Side-chain replacements in a minibinder against a TetR/AcrR family regulator

The target was a TetR/AcrR family transcriptional regulator C-terminal domain-containing protein from Pseudomonadota.

Target sequence: VYNHFASKDELFTAILWQLFEASQALDIVPYDPARPLRDQLLVFAARKMRLLDDPGFIDLSRVAMAELVHTPERARAMMYKLAEKEEGLTGWIRAAQADGRLREGMPPAEAAQQLQAMLKAFAFWPQITFGQPPLSPAQQQQVMHDCVDMFLA

Starting binder sequence: SDDDDRRYSSSIGQLSIIATILLELLDDDDVDPEAAIEVLDEVASNPEGFTFQELLELLKKATGGVDEDDLRAKLAAAIEKQ

A model of the two together, with the target as the first chain:
């Protein structure tokens, strides 16, 4: 009895952990004070776009979202655990702000969330919620350049 | 076409396929949960990817009482959808 309920939770936790590991596999290039911020952020954006263009990542994300919608209390607990593992973009932004090259109007974690949210609005959410096809390579280039330019504006 | 080939090399793509099938079968109580978690870890840890037959054997390790032809059909369908 106990194993039936715990086994679904354990399997789903393992799935969420693999999604997290895939995001961390995009490990961020360390902040380089000698290079233009735009060029460094485009590296981040290109890596994120490549992950979001992976059909396996989209499929696994859809599986995860379907379960999380049904179990919001568990989803919230798991999101807190995943949030403790800060993405490398937050660290990059913190370094750029501390170096005086990026404005300090927004805390680093919120700024990182902003850039990623802009990319996901075009390359993630329509694909998993509305079944839109993946962006073409030309669309990917346009989206990441526009989002990075807007972020730096 | 080349189901015995390792052309399914994306570990997250194969992970998605296996996870979907295991979650479907878990609702019918056909899945050994410890074996399923081990299979997920094994798939995620192999950057080279597995062949169709290897994925089928992994599914068989995680499931009890499920007909192999049914597993083969589920695996084939999941790969095609991707």
């Amino acid at each position: 009895v106990y194993n039936h309920f715990a086994s679904k939770d354990e399997l789903f936790t393992a799935i969420l952990w693999q999604l997290f590991e895939a995001s961390q596999a995009l490990d961020i290039v360390p902040y380089d004070p000698a290079r233009p911020l735009r060029d460094q952020l485009l590296v981040f954006a290109a890596r994120k776009m490549r992950l979001l263009d992976d059909p396996g990542f989209i499929d696994l994300s859809r599986v995860a979202m379907a379960e999380l919608v049904h179990t919001p209390e568990r989803a919230r607990a798991m999101m807190y655990k995943l949030a403790e593992k800060e993405e490398g973009l937050t660290g990059w932004i913190r370094a750029a702000q501390a170096d005086g090259r990026l404005r300090e109007g927004m805390p680093p974690a919120e700024a990182a969330q902003q850039l990623q949210a802009m990319l996901k609005a075009f390359a993630f959410w329509p694909q998993i919620t509305f079944g839109q096809p993946p962006l073409s390579p030309a669309q990917q280039q346009q989206v990441m350049h526009d989002c990075v330019d807007m972020f730096l504006a | 076409s080349d189901d015995d080939d390792r052309r399914y090399s994306s570990s997250i793509g194969q992970l998605s396929i296996i996870a979907t099938i295991l979650l479907e079968l878990l609702d019918d109580d056909d899945v050994d949960p410890e074996a399923a978690i081990e299979v997920l870890d094994e798939v995620a840890s192999n950057p080279e990817g597995f062949t169709f037959q290897e994925l089928l054997e992994l599914l068989k390790k995680a499931t009890g009482g499920v007909d192999e032809d049914d597993l083969r059909a589920k695996l084939a369908a999941a790969i095609e959808k991707q």

All structures and binding effects described here, however plausible, were computed rather than measured.

The first candidate introduced Leu23→Phe and Ile37→Gln into the starting binder, the initial template. Leu23 had packed against target Leu11 and Ile15, and Ile37 against target Glu10 and Leu11. Predicted affinity decreased. No reliable binding geometry emerged, so contacts could not explain the decline.

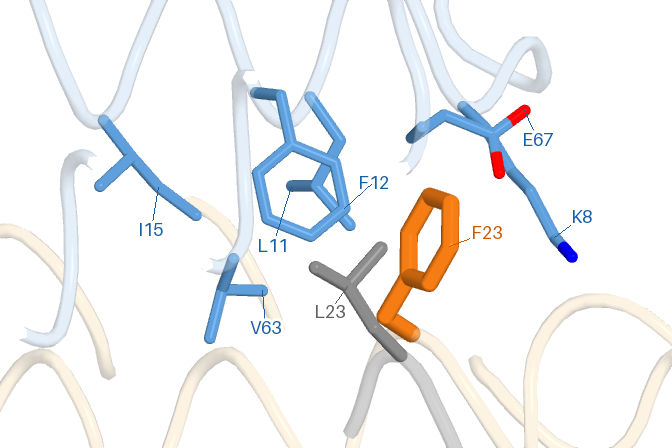
Leu23→Phe near target Leu11 and Ile15, with the old side chain gray, the new one orange and target residues blue. These views use one predicted model apiece and draw its polar contacts as dashes; the text counts only contacts that most of the models share.

Leu26→Glu and Leu40→Phe replaced binder leucines that lay against target Lys8 and Leu11, respectively. This candidate was predicted to bind more weakly. Its placement was too uncertain to show whether the glutamate could pair with the lysine.

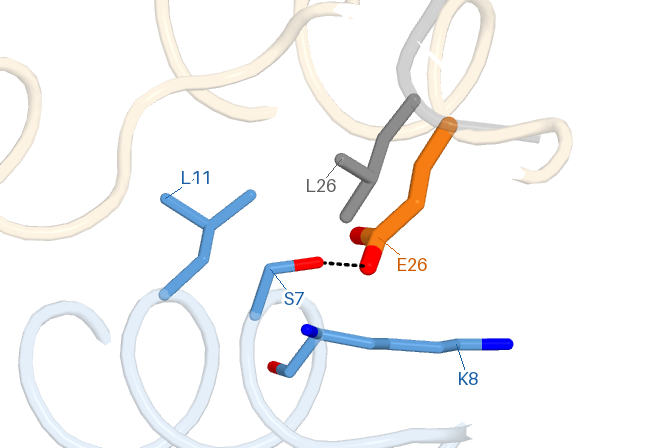
Leu26→Glu beside target Ser7, Lys8 and Leu11.

Pro33→Thr, made alone, altered a residue of the binder's second helix that rested on target Ser7. Predicted affinity rose, and the candidate became the template. Thr33 only grazed target Ser7, Glu10 and Leu11, while binder Leu40 lost its packing with target Leu11. These contacts did not explain the gain, although removing the rigid proline may have let the helix settle differently.

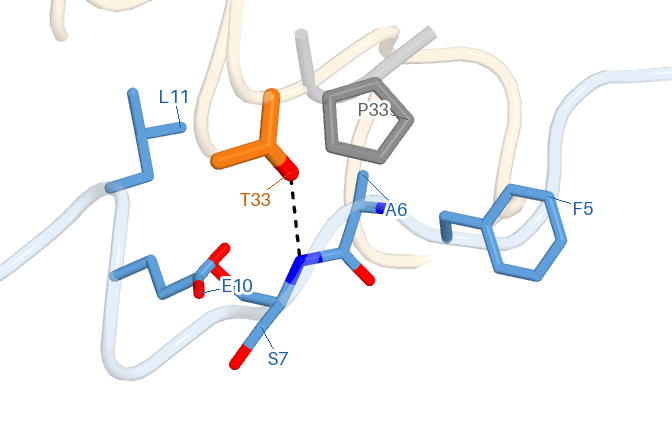
Pro33→Thr with target Ser7, Glu10 and Leu11.

The next candidate combined Leu26→Asp and Ile37→Lys, at positions contacting target Lys8 and Ala14, respectively. Predicted affinity was essentially unchanged, and the template was kept. Asp26 hydrogen-bonded to target Ser7 and met target Leu11, whereas Lys37 hardly reached the target. Binder Glu34 also came close to target Glu10, so repulsion and lost packing may have offset the new bond.

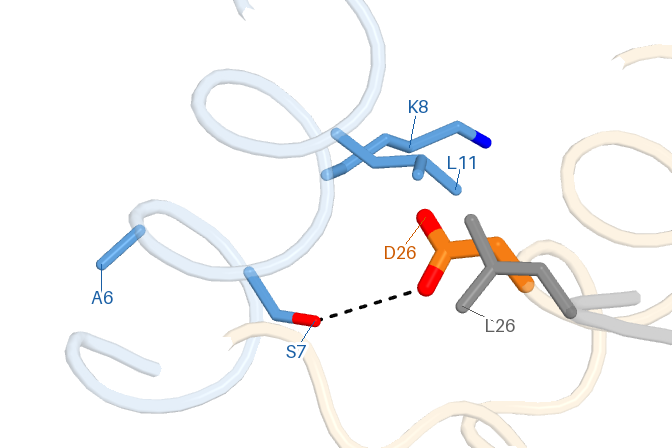
Leu26→Asp near target Ser7, Lys8 and Leu11.

Ser16→Thr was paired with Leu40→His. Ser16 had sat against target Gly56 and Leu60, while Leu40 had lightly touched target Leu11, Ala14, Ile15 and Gln18. The modelled interface deteriorated sharply, and the binder could not be placed with confidence. A branched residue in a tight space, or a polar ring beside a largely nonpolar surface, might have been responsible.

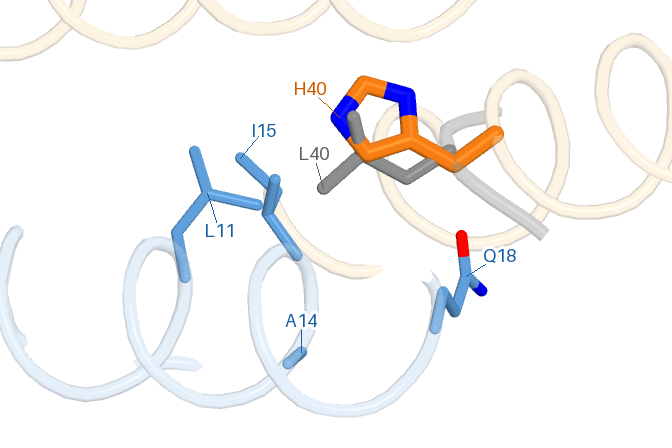
Leu40→His among target Leu11, Ala14, Ile15 and Gln18.

Leu26→Glu returned with Asp41→His; the leucine had packed against target Lys8, and the aspartate had skimmed target Gln18. Predicted affinity stayed about level, and neither replacement was retained. Glu26 kept the lysine contact and hydrogen-bonded to target Ser7, His41 remained marginal, and binder Leu40 gained packing with target Ile15. Position 26 thus appeared to tolerate an acid without clear benefit.

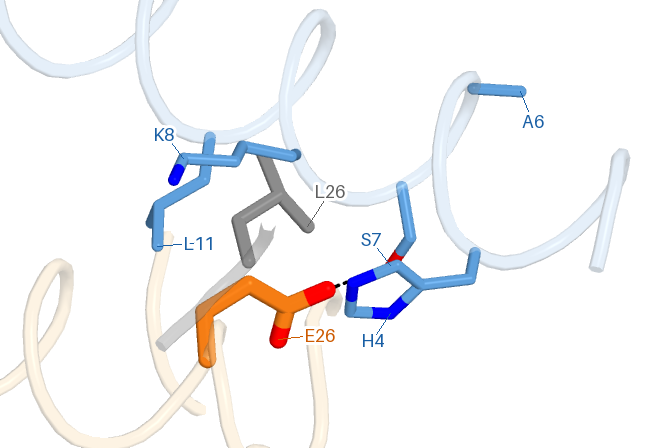
Leu26→Glu with target His4, Ser7, Lys8 and Leu11.

Ser10→Asn and Ile12→Leu lay around the start of the binder's first helix. Ser10 had hydrogen-bonded to target Asp54, and Ile12 had contacted target Asp54, Gly56, Phe57 and Leu60. The modelled interface improved, and both replacements were carried forward. Asn10 preserved the bond, Leu12 packed against target Ala22, Gly56 and Phe57, and binder Ser16 gained contact with target Asp59. Leucine's shape may have suited this patch better, but its contribution was not separated from the asparagine's.

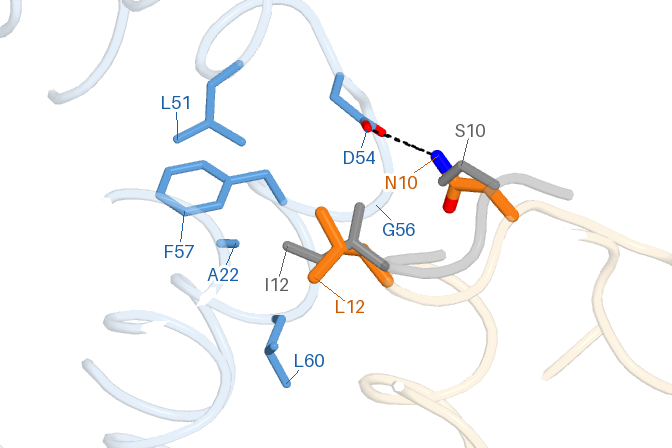
Ile12→Leu and Ser10→Asn near target Ala22, Asp54, Gly56 and Phe57.

Further along that helix, Leu23→Ile and Leu26→Trp replaced one leucine touching target Leu11 and Ile15 and another touching target Ser7 and Lys8. Predicted affinity fell steeply. Ile23 contacted target Phe12 instead of its former partners, Trp26 extended onto target Leu11, and binder Thr33 lost a hydrogen bond to target Ser7 and packing with target Glu10. The altered shapes probably disturbed the seating of both helices.

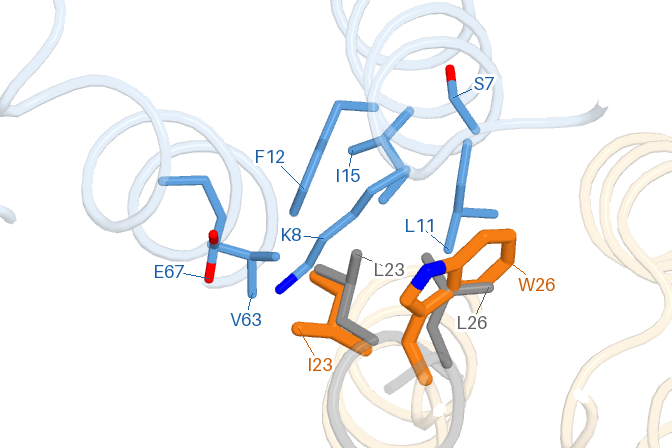
Leu26→Trp and Leu23→Ile beside target Ser7, Lys8, Leu11, Phe12 and Ile15.

Ser16→Ala changed a helical residue lying against target Asp59 and Leu60, and the accompanying Asp29→Gly changed a loop residue that brushed target His4. Predicted affinity increased, making this the new template. Ala16 kept both contacts, and Gly29 had no persistent partner. Binder Asp27 gained a salt bridge to target Lys8, and binder Gln82 a hydrogen bond to target Asp59. Alanine's helix preference, glycine's flexibility or both may have helped.

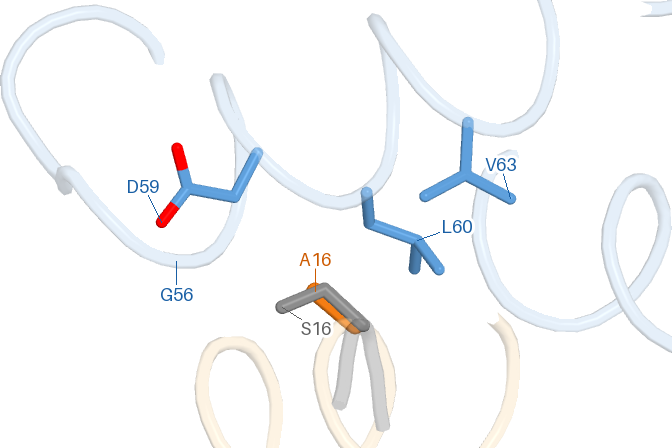
Ser16→Ala with target Gly56, Asp59, Leu60 and Val63.

Asp27→His and Ala36→Gln replaced the salt-bridging aspartate and an alanine just within reach of target Leu11. The resulting binder was predicted to bind more weakly. His27 scarcely met target Lys8, although Gln36 and binder Leu22 packed against target Leu11, and binder Thr33 hydrogen-bonded to target Glu10. These additions apparently did not make up for the lost charge pair.

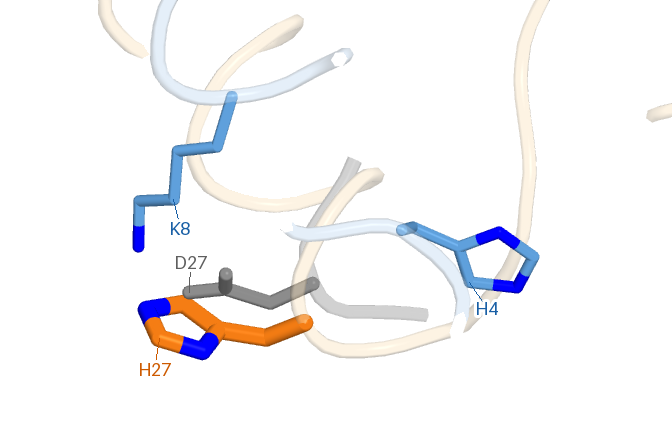
Asp27→His beside target His4 and Lys8.

Ala19→Leu was combined with Thr33→Leu. Ala19 had rested on target Ile15, while Thr33 had contacted target Ser7 and Glu10, hydrogen-bonding to the serine. A large decrease in predicted affinity followed. Leu19 reached target Leu11, Ile15 and Val63, and Leu33 kept its packing without the bond. Binder Leu23, Asp27 and Ile37 each lost an interaction, suggesting that the added bulk displaced neighboring side chains from the target.

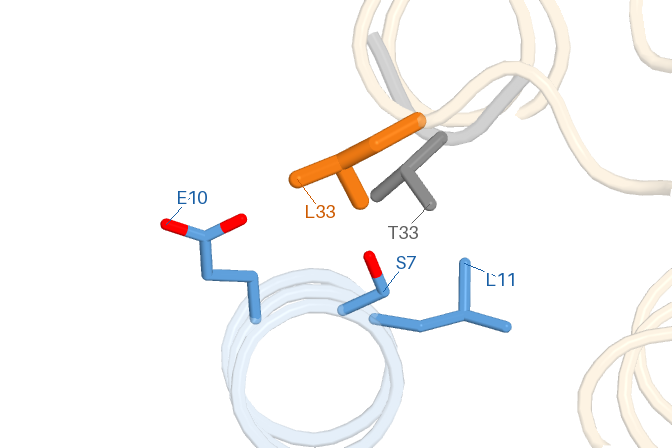
Thr33→Leu near target Ser7, Glu10 and Leu11.

Gly13→Leu and Leu40→Phe enlarged two residues with only glancing contacts, the former with target Gly56 and the latter with target Leu11, Ala14, Ile15 and Gln18. Predicted affinity fell. Both new side chains packed against the target, but binder Leu23 lost target Ile15, and binder Gln82 lost its hydrogen bond. Filling these spaces seemed to compromise the fit elsewhere.

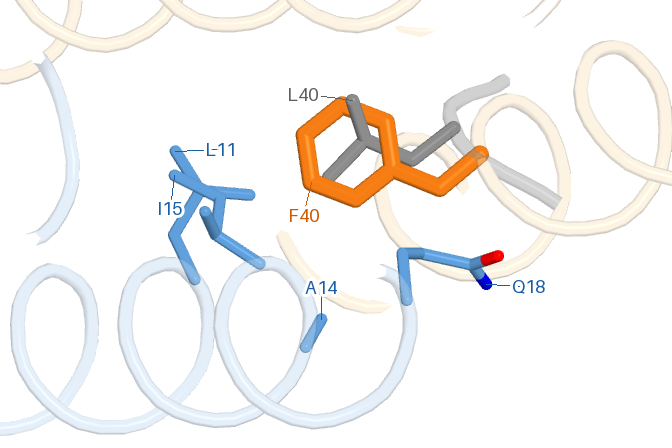
Leu40→Phe among target Leu11, Ala14, Ile15 and Gln18.

Gly29→Asp restored the original residue at a loop position without a steady partner, and Ile37→Gln replaced a side chain lying across target Glu10 and Ala14. The modelled interface deteriorated. Asp29 hydrogen-bonded to target His4, while Gln37 retained only the alanine contact. Reduced nonpolar packing or a less flexible loop may have outweighed the added bond.

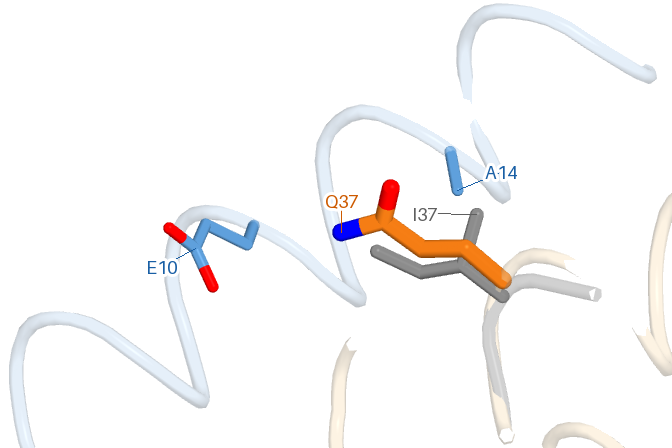
Ile37→Gln with target Glu10 and Ala14.

In the candidate bearing Asn10→Val and Ala16→Tyr, the outgoing asparagine had bonded to target Asp54, and the alanine had touched target Asp59 and Leu60. Predicted affinity decreased. Val10 made no lasting contact, Tyr16 kept the alanine's partners, and the bond from binder Gln82 disappeared. Binder Asp5 formed a salt bridge with target Arg50 and binder Tyr8 met target Ala25, perhaps reflecting a shift that could not repay the lost hydrogen bonds.

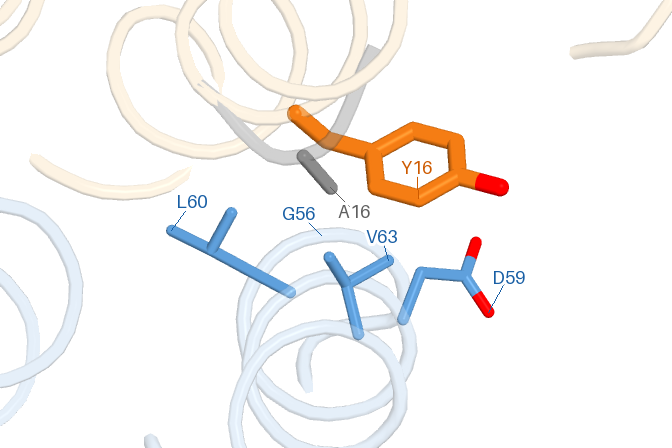
Ala16→Tyr near target Gly56, Asp59, Leu60 and Val63.

Leu12→Ser and Leu26→Asp made both ends of the first helix more polar. Leu12 had covered target Ala22, Gly56 and Phe57, and Leu26 target Ser7 and Lys8. This candidate was predicted to bind far more weakly. Ser12 bonded to target Asp54 but kept only the glycine from its former partners, and Asp26 lay against target Leu11. Because Asp26 had been tolerated in another pairing, lost hydrophobic packing at position 12 was the likelier cause.

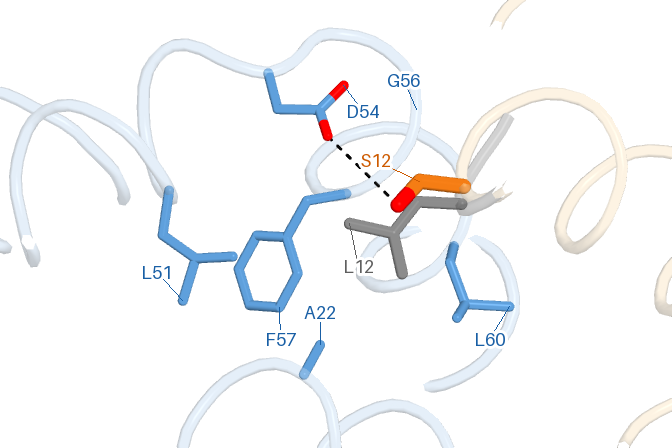
Leu12→Ser beside target Ala22, Asp54, Gly56 and Phe57.

Leu12→Ile and Ile37→Gln revisited the residues facing target Ala22, Gly56 and Phe57 and target Glu10 and Ala14, respectively. Predicted affinity fell markedly. Ile12 retained the same partners, Gln37 made only faint contact, and binder Gln82 lost its bond. Every candidate containing Gln37 had fared worse, consistent with a preference for isoleucine there, although that replacement was never made alone.

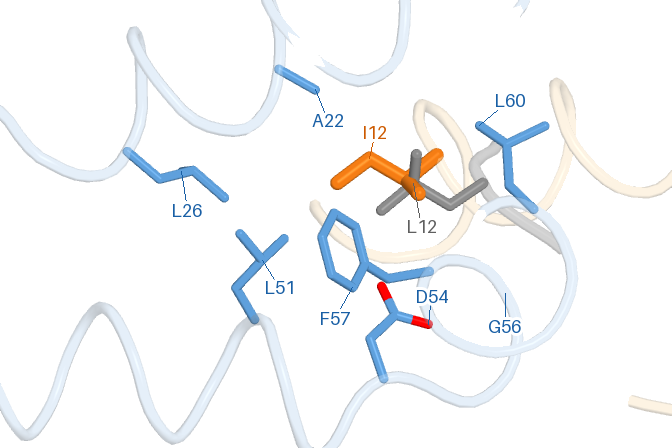
Leu12→Ile with target Ala22, Gly56, Phe57 and Leu60.

Ala16→Glu and Leu23→Tyr altered the alanine next to target Asp59 and Leu60 and the leucine on target Leu11 and Ile15. The modelled interface deteriorated severely. Glu16 brought its negative charge close to target Asp59, which lost its bond to binder Gln82. Tyr23 additionally reached target Lys8, Val63 and Glu67, and binder Leu26 and Leu40 gained contacts. Charge repulsion, aromatic bulk or both plausibly outweighed the broader contact.

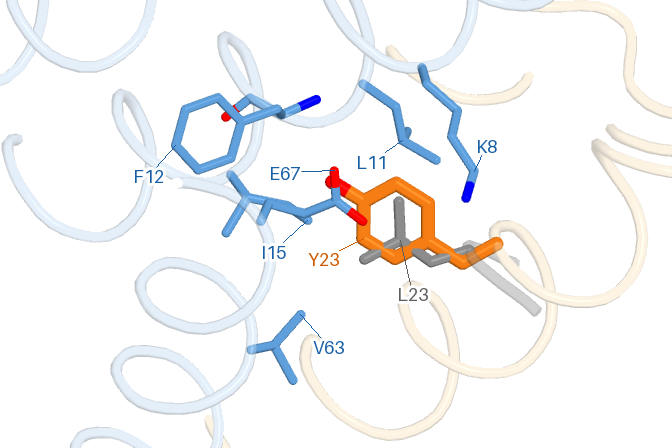
Leu23→Tyr among target Lys8, Leu11, Ile15, Val63 and Glu67.

Ala19→Ser, at the contact with target Ile15, was accompanied by Gln53→Ala, at a third-helix position with no stable target contact. The candidate was predicted to bind more tightly and became the template. Ser19 still packed against target Ile15, and Ala53 remained unengaged. The contacts therefore offered no explanation, and neither replacement could be credited individually.

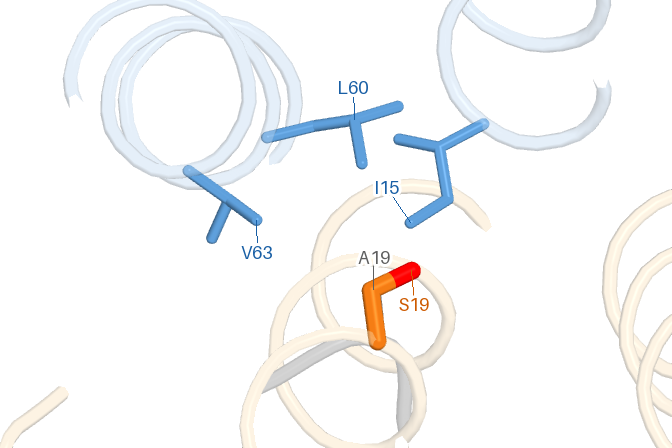
Ala19→Ser near target Ile15, Leu60 and Val63.

Asp41→Asn and Ser45→Gly modified the second helix, where Asp41 now hydrogen-bonded to target Gln18 and Ser45 had no regular partner. Predicted affinity showed little change, and the template stood. Asn41 maintained the bond and Gly45 remained free of steady contacts, suggesting that the glutamine did not require a charged partner.

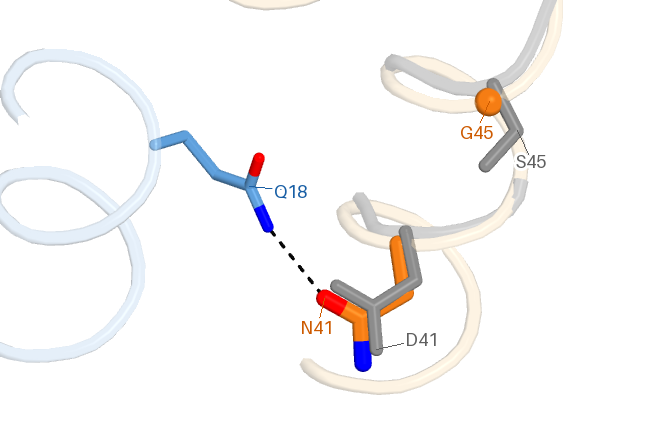
Asp41→Asn and Ser45→Gly with target Gln18.

The best design overall carried Ser10→Asn, Ile12→Leu, Ser16→Ala, Ala19→Ser, Asp29→Gly, Pro33→Thr and Gln53→Ala. It was predicted to bind far more tightly than the starting binder, and its interface was modelled with confidence.

Final binder sequence: SDDDDRRYSNSLGQLAIISTILLELLDDGDVDTEAAIEVLDEVASNPEGFTFAELLELLKKATGGVDEDDLRAKLAAAIEKQ

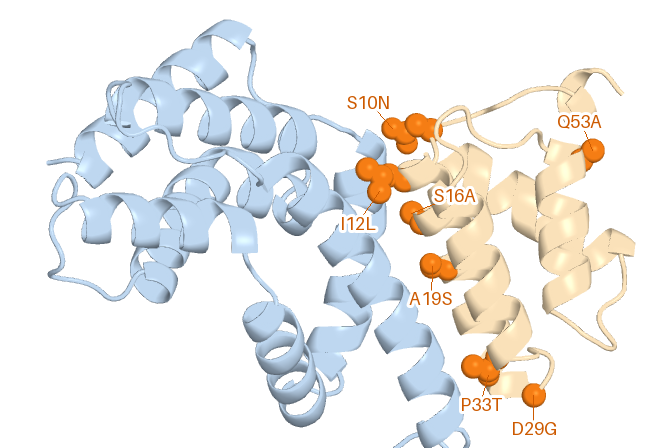
The final complex, with the target pale blue, the binder pale orange and side chains differing from the start as orange spheres.

Taken together, the predictions favored a first helix presenting leucines: Leu12 on target Gly56 and Phe57, the unvaried Leu15 on target Gln18 and Leu60, and Leu23 on target Leu11 and Ile15. Leu26, beside target Ser7 and Lys8, appeared more tolerant of polar replacements. Small residues were preferred between them, with Ala16 against target Asp59 and Leu60 and Ser19 against target Ile15. On the second helix, the favored residues were Thr33, Ile37 and Leu40, which together covered target Glu10 and Ala14.

Around this core, the predictions favored hydrogen-bonding side chains at binder positions 10, 41 and 82, facing target Asp54, Gln18 and Asp59, respectively, and an acid at position 27 for target Lys8. They disfavored candidates with bulky residues at 13, 16 or 19, rings at 23 or 40, isoleucine at 23, serine at 12, glutamine at 37, or a negative charge beside target Asp59, although these lessons rested on paired replacements. Added contacts generally did not raise predicted affinity when they came at the expense of existing packing and polar bonds.